Scientist: How does a small protein hold a site that is part greasy helix face and part strand, with backbone groups that need hydrogen-bond partners? The target is an ACT domain-containing protein from a Clostridiales bacterium, and the binder is an 85-residue minibinder.

The target sequence is MPGDFYLIDGAALPEVFHKVLRVKALLASGEAKTVSEAVEQTGLSRSAFYKYKDMIYTFRDKSKDRVVSLMFTLRDEPGVVSGILAAVAKQGCNILTLHQGLPSGNVAIFTLSIETQHSTASNDELVSEVTSLRGVVDVRVLGSE

The starting design is SKKVEEAAKEILEEIKDFPKNGKLTPNETGLTAEELAELVEVLEKKKDEYFPDDPELRKLLDDVRRIIKVLIKYGQFPFTITFER

Colleague: Every structure and outcome here is computed, and nothing is measured. At the start, the binder's third helix lays I67, V70 and Y74 along the target's helix from V81 to K90. The binder's strand pairs with the target's L98 and Q100.

Scientist: Take E84D. The binder's strand residue E84 hydrogen-bonds to the target's H99 and pairs with the Q100 backbone. Is the variant predicted to be tighter or looser?

Colleague: Neither; predicted affinity about matches the starting design, which stays. Aspartate keeps those contacts and adds backbone pairing with the target's L102, so a shorter acid seems to serve equally well.

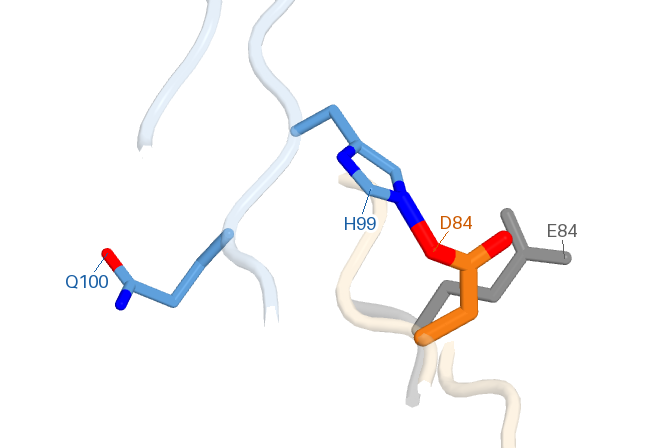
E84D beside the target's H99 and Q100, with the old side chain gray, the new one orange and target residues blue. In every panel, a dashed line is a polar contact in that particular model; the discussion ignores those that don't recur across predictions.

Scientist: L71, on the binder's third helix, grazes the target's I95, while E84 meets H99. Do L71P and E84H together make the modelled binder stick better?

Colleague: No, predicted binding is worse, with no reliable placement on the target. Proline lacks the amide hydrogen a helix needs, making it a suspect, but histidine could share the blame.

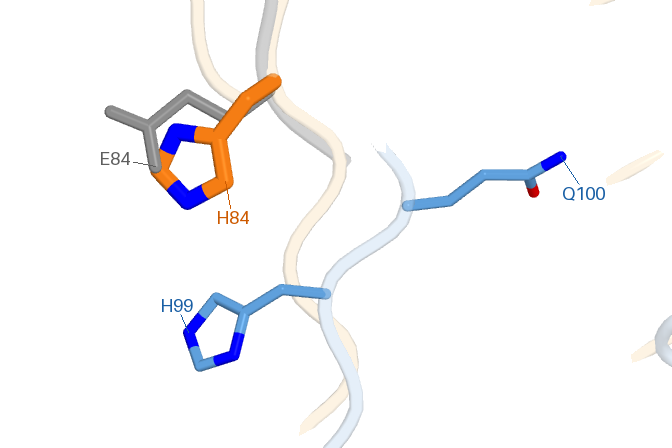
E84H near the target's H99 and Q100.

Scientist: The binder's loop residue F79 has no lasting target contact, and E84 still sits against H99. Briefly: F79T with E84S, and predicted binding?

Colleague: It improves greatly, making this the best design so far. T79 hydrogen-bonds to the target's L96 backbone, and S84 keeps the H99 bond while pairing with Q100 and L102. The binder's I67 also reaches L98. Longer strand pairing may explain the gain, though neither mutation can take the credit alone.

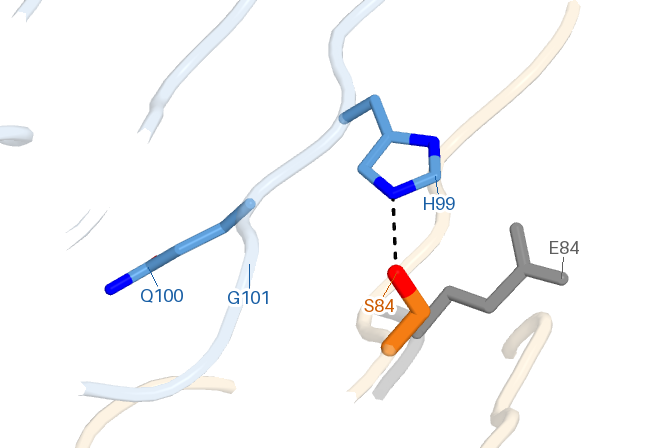
E84S with the target's H99, Q100 and G101.

Scientist: The binder's strand residue T80 rests on the target's T97 and pairs with the L98 backbone. Give me a call on T80I: keep, cut or indifferent?

Colleague: Cut; predicted binding worsens. Isoleucine preserves both contacts. Elsewhere, the binder's T82 gains a hydrogen bond to H99 and its R66 leaves the target's S82, but these shifts don't clearly explain the decline.

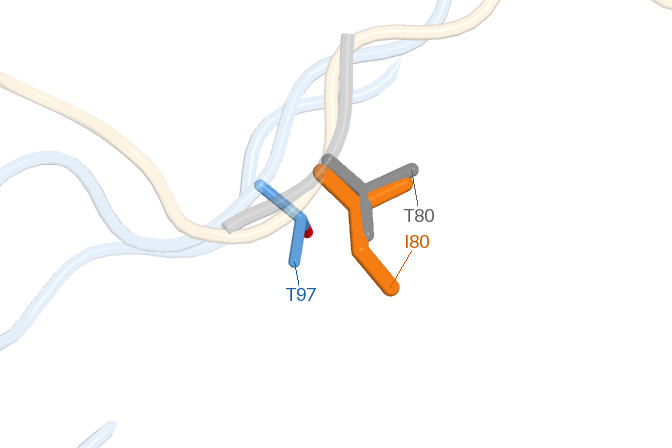
T80I next to the target's T97.

Scientist: I72, on the binder's third helix, makes no consistent contact with the target. How does I72A change predicted binding?

Colleague: It boosts it, so A72 joins the best design so far. Alanine doesn't reach the target either, and the binder's R66 loses its S82 contact here too. Alanine's preference for helices might help, but the contacts offer no explanation.

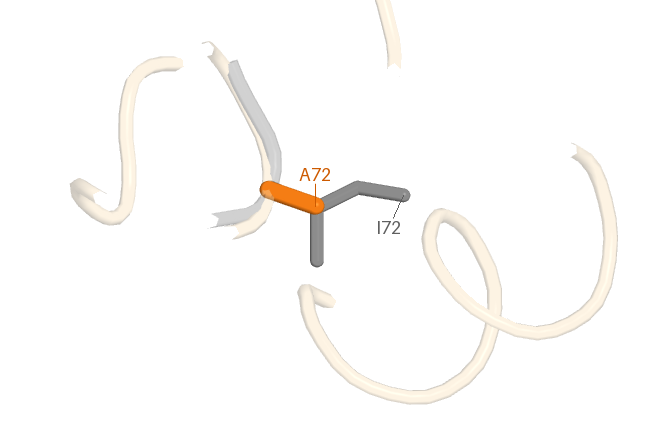
I72A, with no target residue close enough to draw.

Scientist: The binder's loop residue Q76 lies against the target's A89 and I95 and hydrogen-bonds to the backbone of C93 and I95. Is Q76N predicted tighter or looser than the best design so far?

Colleague: Much looser. Asparagine keeps those hydrogen bonds but trades A89 for N94, and the binder's T79 loses a bond to the L96 backbone. Perhaps the shorter amide reaches its partners only by pulling the loop out of position.

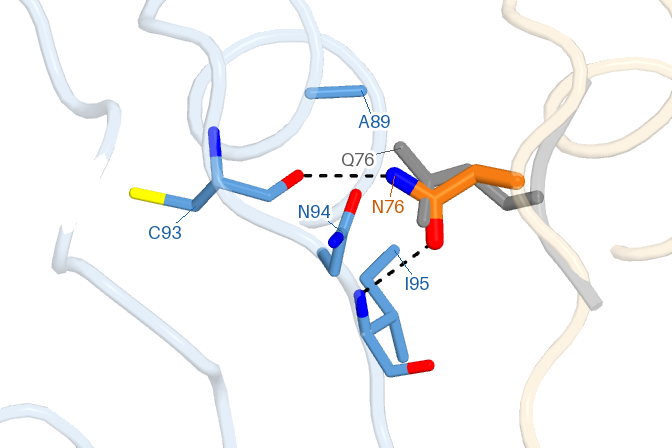
Q76N among the target's A89, C93, N94 and I95.

Scientist: K59, on the binder's third helix, forms a salt bridge with the target's D76, and Q76 holds the C93 and I95 backbone. Does K59R with Q76M help in the predictions?

Colleague: No, predicted binding is far worse. R59 loses the bridge and only brushes the target's P78. M76 still touches A89 and I95, but has no amide to bond with their neighbouring backbone. Either polar loss could matter.

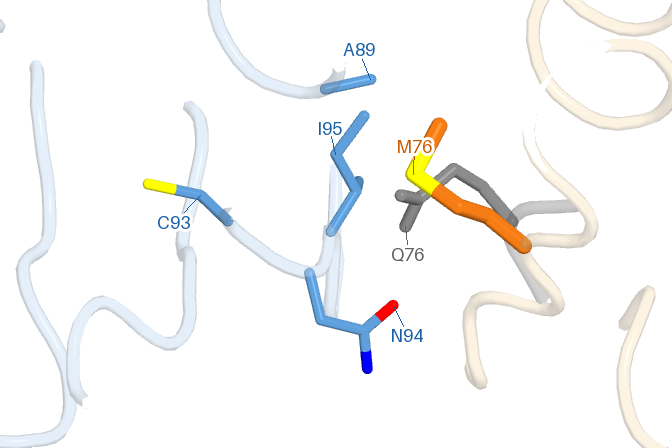
Q76M among the target's A89, C93, N94 and I95.

Scientist: Now T80I in the design carrying A72, where the threonine again meets the target's T97 and L98. What happens to predicted binding?

Colleague: Essentially nothing, so T80 stays. The contacts are unchanged, as one might expect when both side chains are beta-branched and the pairing uses backbone atoms. The earlier penalty evidently isn't a general one.

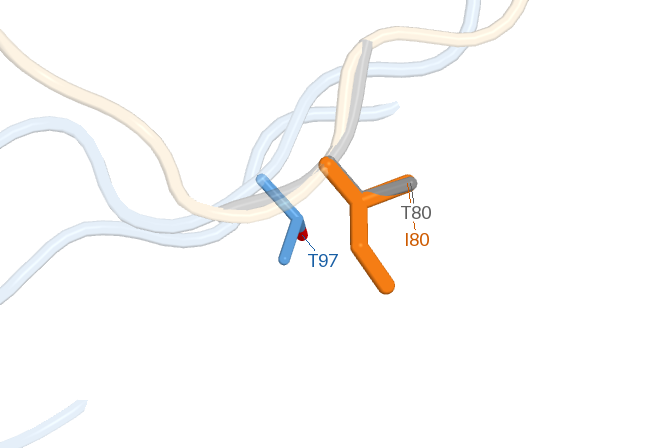
T80I alongside the target's T97.

Scientist: The binder's L71 lightly touches the target's L85 and I95, and its strand residue I81 sits against L98. L71I with I81Q: keep, cut or indifferent?

Colleague: Cut; predicted binding worsens sharply, and no dependable complex emerges. Glutamine puts a polar group by a greasy leucine, while isoleucine adds a branch near the helix backbone. Either could disturb the packing.

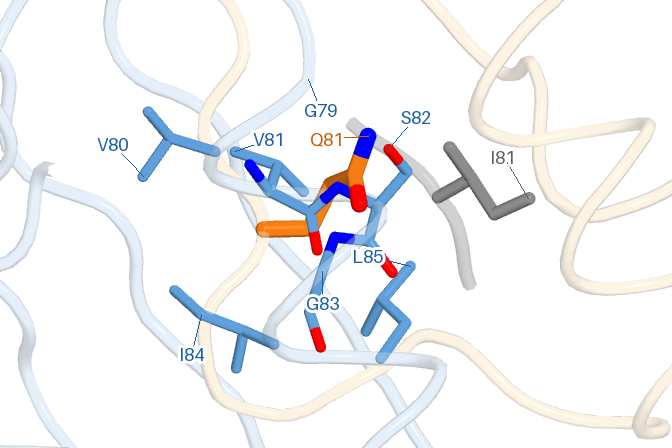
I81Q laid onto the earlier design's pose, with the target's G79 through L85.

Scientist: F18, on the binder's first helix, contacts the target's L102, and R66, on the third, contacts P78. How do F18Y and R66Y together change predicted binding?

Colleague: They erode it severely, leaving the binder's placement uncertain. A hydroxyl might be unwelcome near L102, or a rigid ring might crowd P78, but the two effects can't be separated.

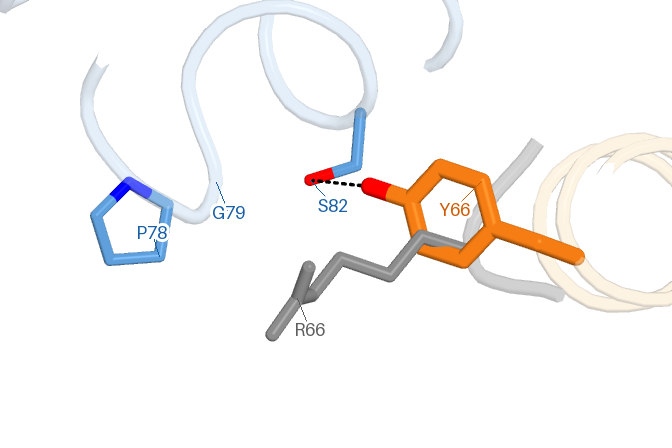
R66Y near the target's P78, G79 and S82.

Scientist: The binder's helix residue I67 nestles against the target's V81, L85 and L98. Is I67L tighter or looser in the models?

Colleague: Far looser. Leucine retains only V81, and the binder's V70, Q76 and P78 lose the target's A86, A89 and L96, respectively. Leucine is similarly greasy but branches farther out, so shape probably matters where the target's helix and strand meet.

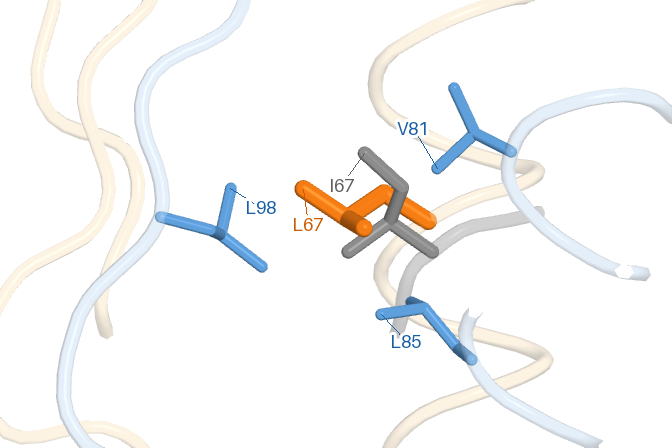
I67L with the target's V81, L85 and L98.

Scientist: N21, on the binder's first helix, has no regular target partner, while its loop residue P78 leans on the target's I95 and L96. Is N21T with P78N expected to stick better?

Colleague: Yes, predicted binding improves, and both enter the best design so far. T21 stays clear of the target, and N78 just skims L96. The binder's T79 swaps its L96 hydrogen bonds for one to the I95 backbone and settles against I95 and T97, while Q76 leaves A89. Removing proline may let the loop reseat, though N21T could contribute.

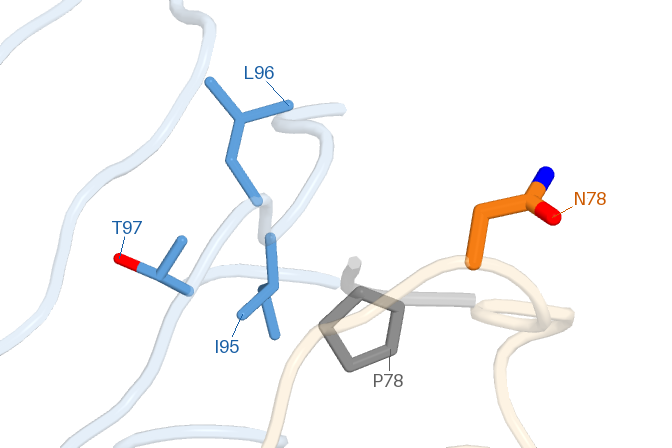
P78N beside the target's I95, L96 and T97.

Scientist: L60, on the binder's third helix, has no persistent target contact. Briefly: L60Q and predicted binding?

Colleague: It impairs it badly. Glutamine makes no lasting contact either, yet the binder's T79 loses the target's T97 and L98. The leucine may support the binder's own fold, with a polar replacement unsettling the interface indirectly.

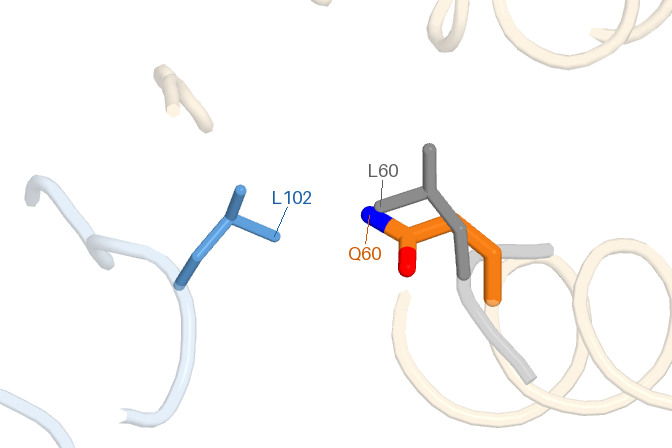
L60Q with the target's L102.

Scientist: The binder's R66 touches the target's P78, and T80 now pairs with both L96 and L98 while resting on T97. Your call on R66N with T80I?

Colleague: Indifferent; predicted binding is flat, so neither is carried forward. I80 keeps the threonine's contacts, N66 only grazes the target's S82, and the binder's V70 slips off S82. Unless the effects cancel, the arginine's contact with P78 seems dispensable.

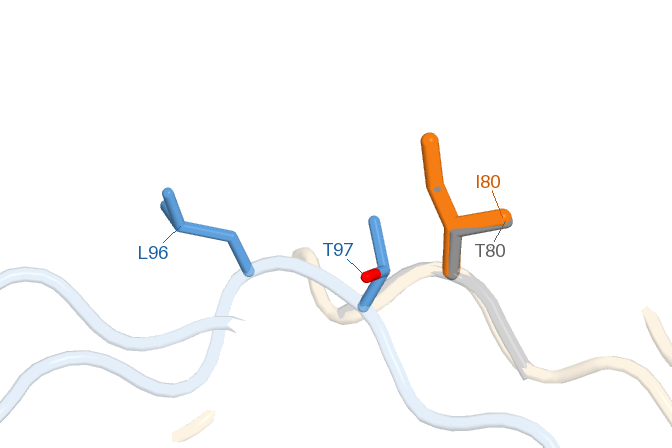
T80I with the target's L96 and T97.

Scientist: Back to the binder's I67, against the target's V81, L85 and L98. What does I67R do to predicted binding?

Colleague: It erodes it. Arginine keeps V81 and hydrogen-bonds to the target's Q100, but gives up L85 and L98, just as leucine does. The new bond apparently can't fully repay that lost hydrophobic fit.

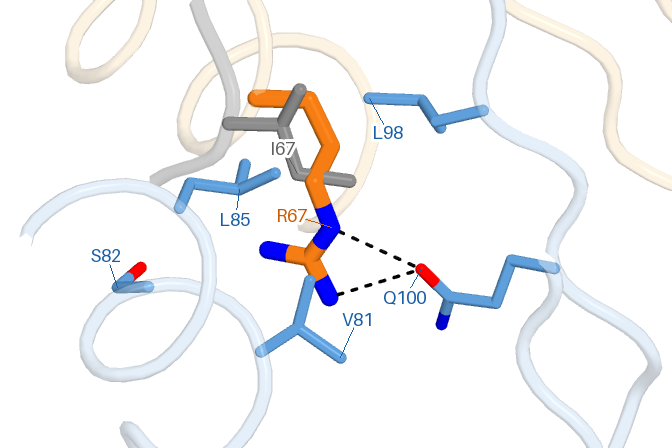
I67R among the target's V81, S82, L85, L98 and Q100.

Scientist: The binder's L71 now rests against the target's L85. Is L71R predicted tighter or looser?

Colleague: Much looser. Arginine finds no stable target partner, and the binder's T79 again loses T97 and L98. A long, charged side chain probably suits this greasy spot poorly. Since it changes alone, this variant points to the leucine itself mattering.

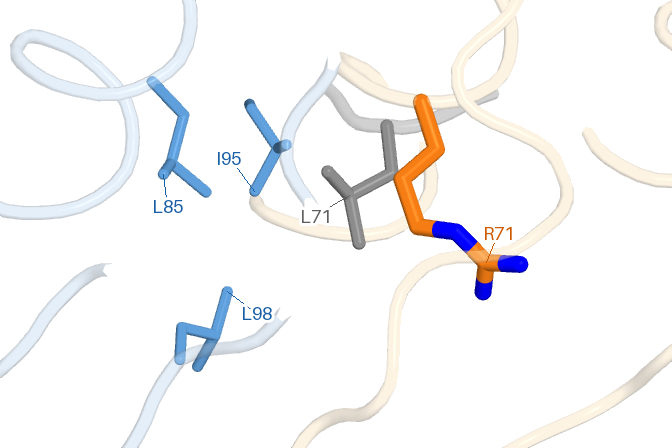
L71R near the target's L85, I95 and L98.

Scientist: The binder's K59 still forms its salt bridge with the target's D76. Does K59R alone make the modelled binder stick better?

Colleague: No, predicted binding stays roughly where it is, and K59 remains. Arginine keeps the bridge, hydrogen-bonds to the target's E77 backbone and touches P78, without evident benefit. That casts suspicion on Q76M in the earlier pair, although the background differs.

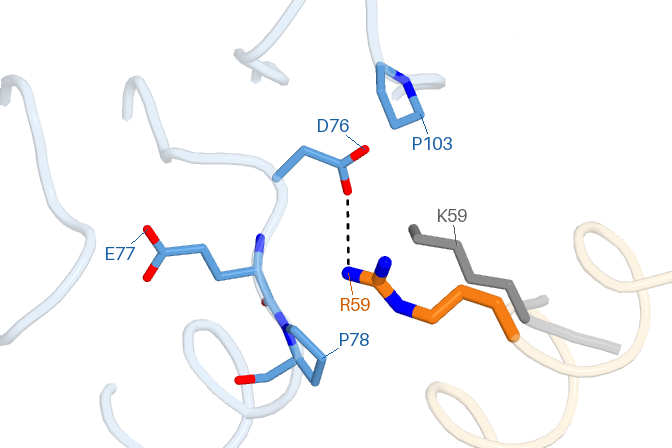
K59R with the target's D76, E77, P78 and P103.

Scientist: Which design comes out best overall?

Colleague: The one carrying N21T, I72A, P78N, F79T and E84S. It is predicted to bind far better than the start, with a confidently modelled interface.

Its sequence is SKKVEEAAKEILEEIKDFPKTGKLTPNETGLTAEELAELVEVLEKKKDEYFPDDPELRKLLDDVRRIIKVLAKYGQFNTTITFSR

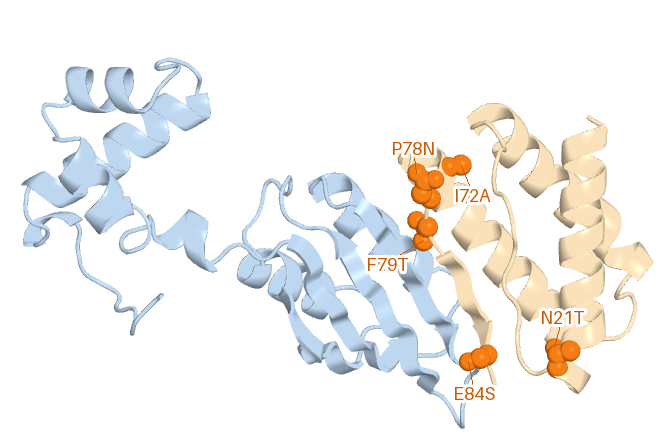
The whole final complex, with the target pale blue, the binder pale orange and side chains that differ from the start as orange spheres.

Scientist: So what does this target want from a binder?

Colleague: The predictions favor a closely fitted hydrophobic helix face: isoleucine at binder position 67 against the target's V81, L85 and L98, and leucine at 71 against L85. V70 and Y74 extend that face, though neither is varied. They also favor glutamine at 76, with the length and amide to reach the target's C93 and I95 backbone.

Beside that, they favor strand pairing along the target's L96 to L102. The binder's T79 and S84, both small and polar, work well as a pair, as do N78 and T21, and I81 lies against the target's L98. Lysine or arginine at 59 can bridge to the target's D76. Away from direct contact, the models prefer alanine at 72 and leucine at 60. They argue against reshaping I67, shortening Q76, putting arginine at 67 or 71, or making position 60 polar.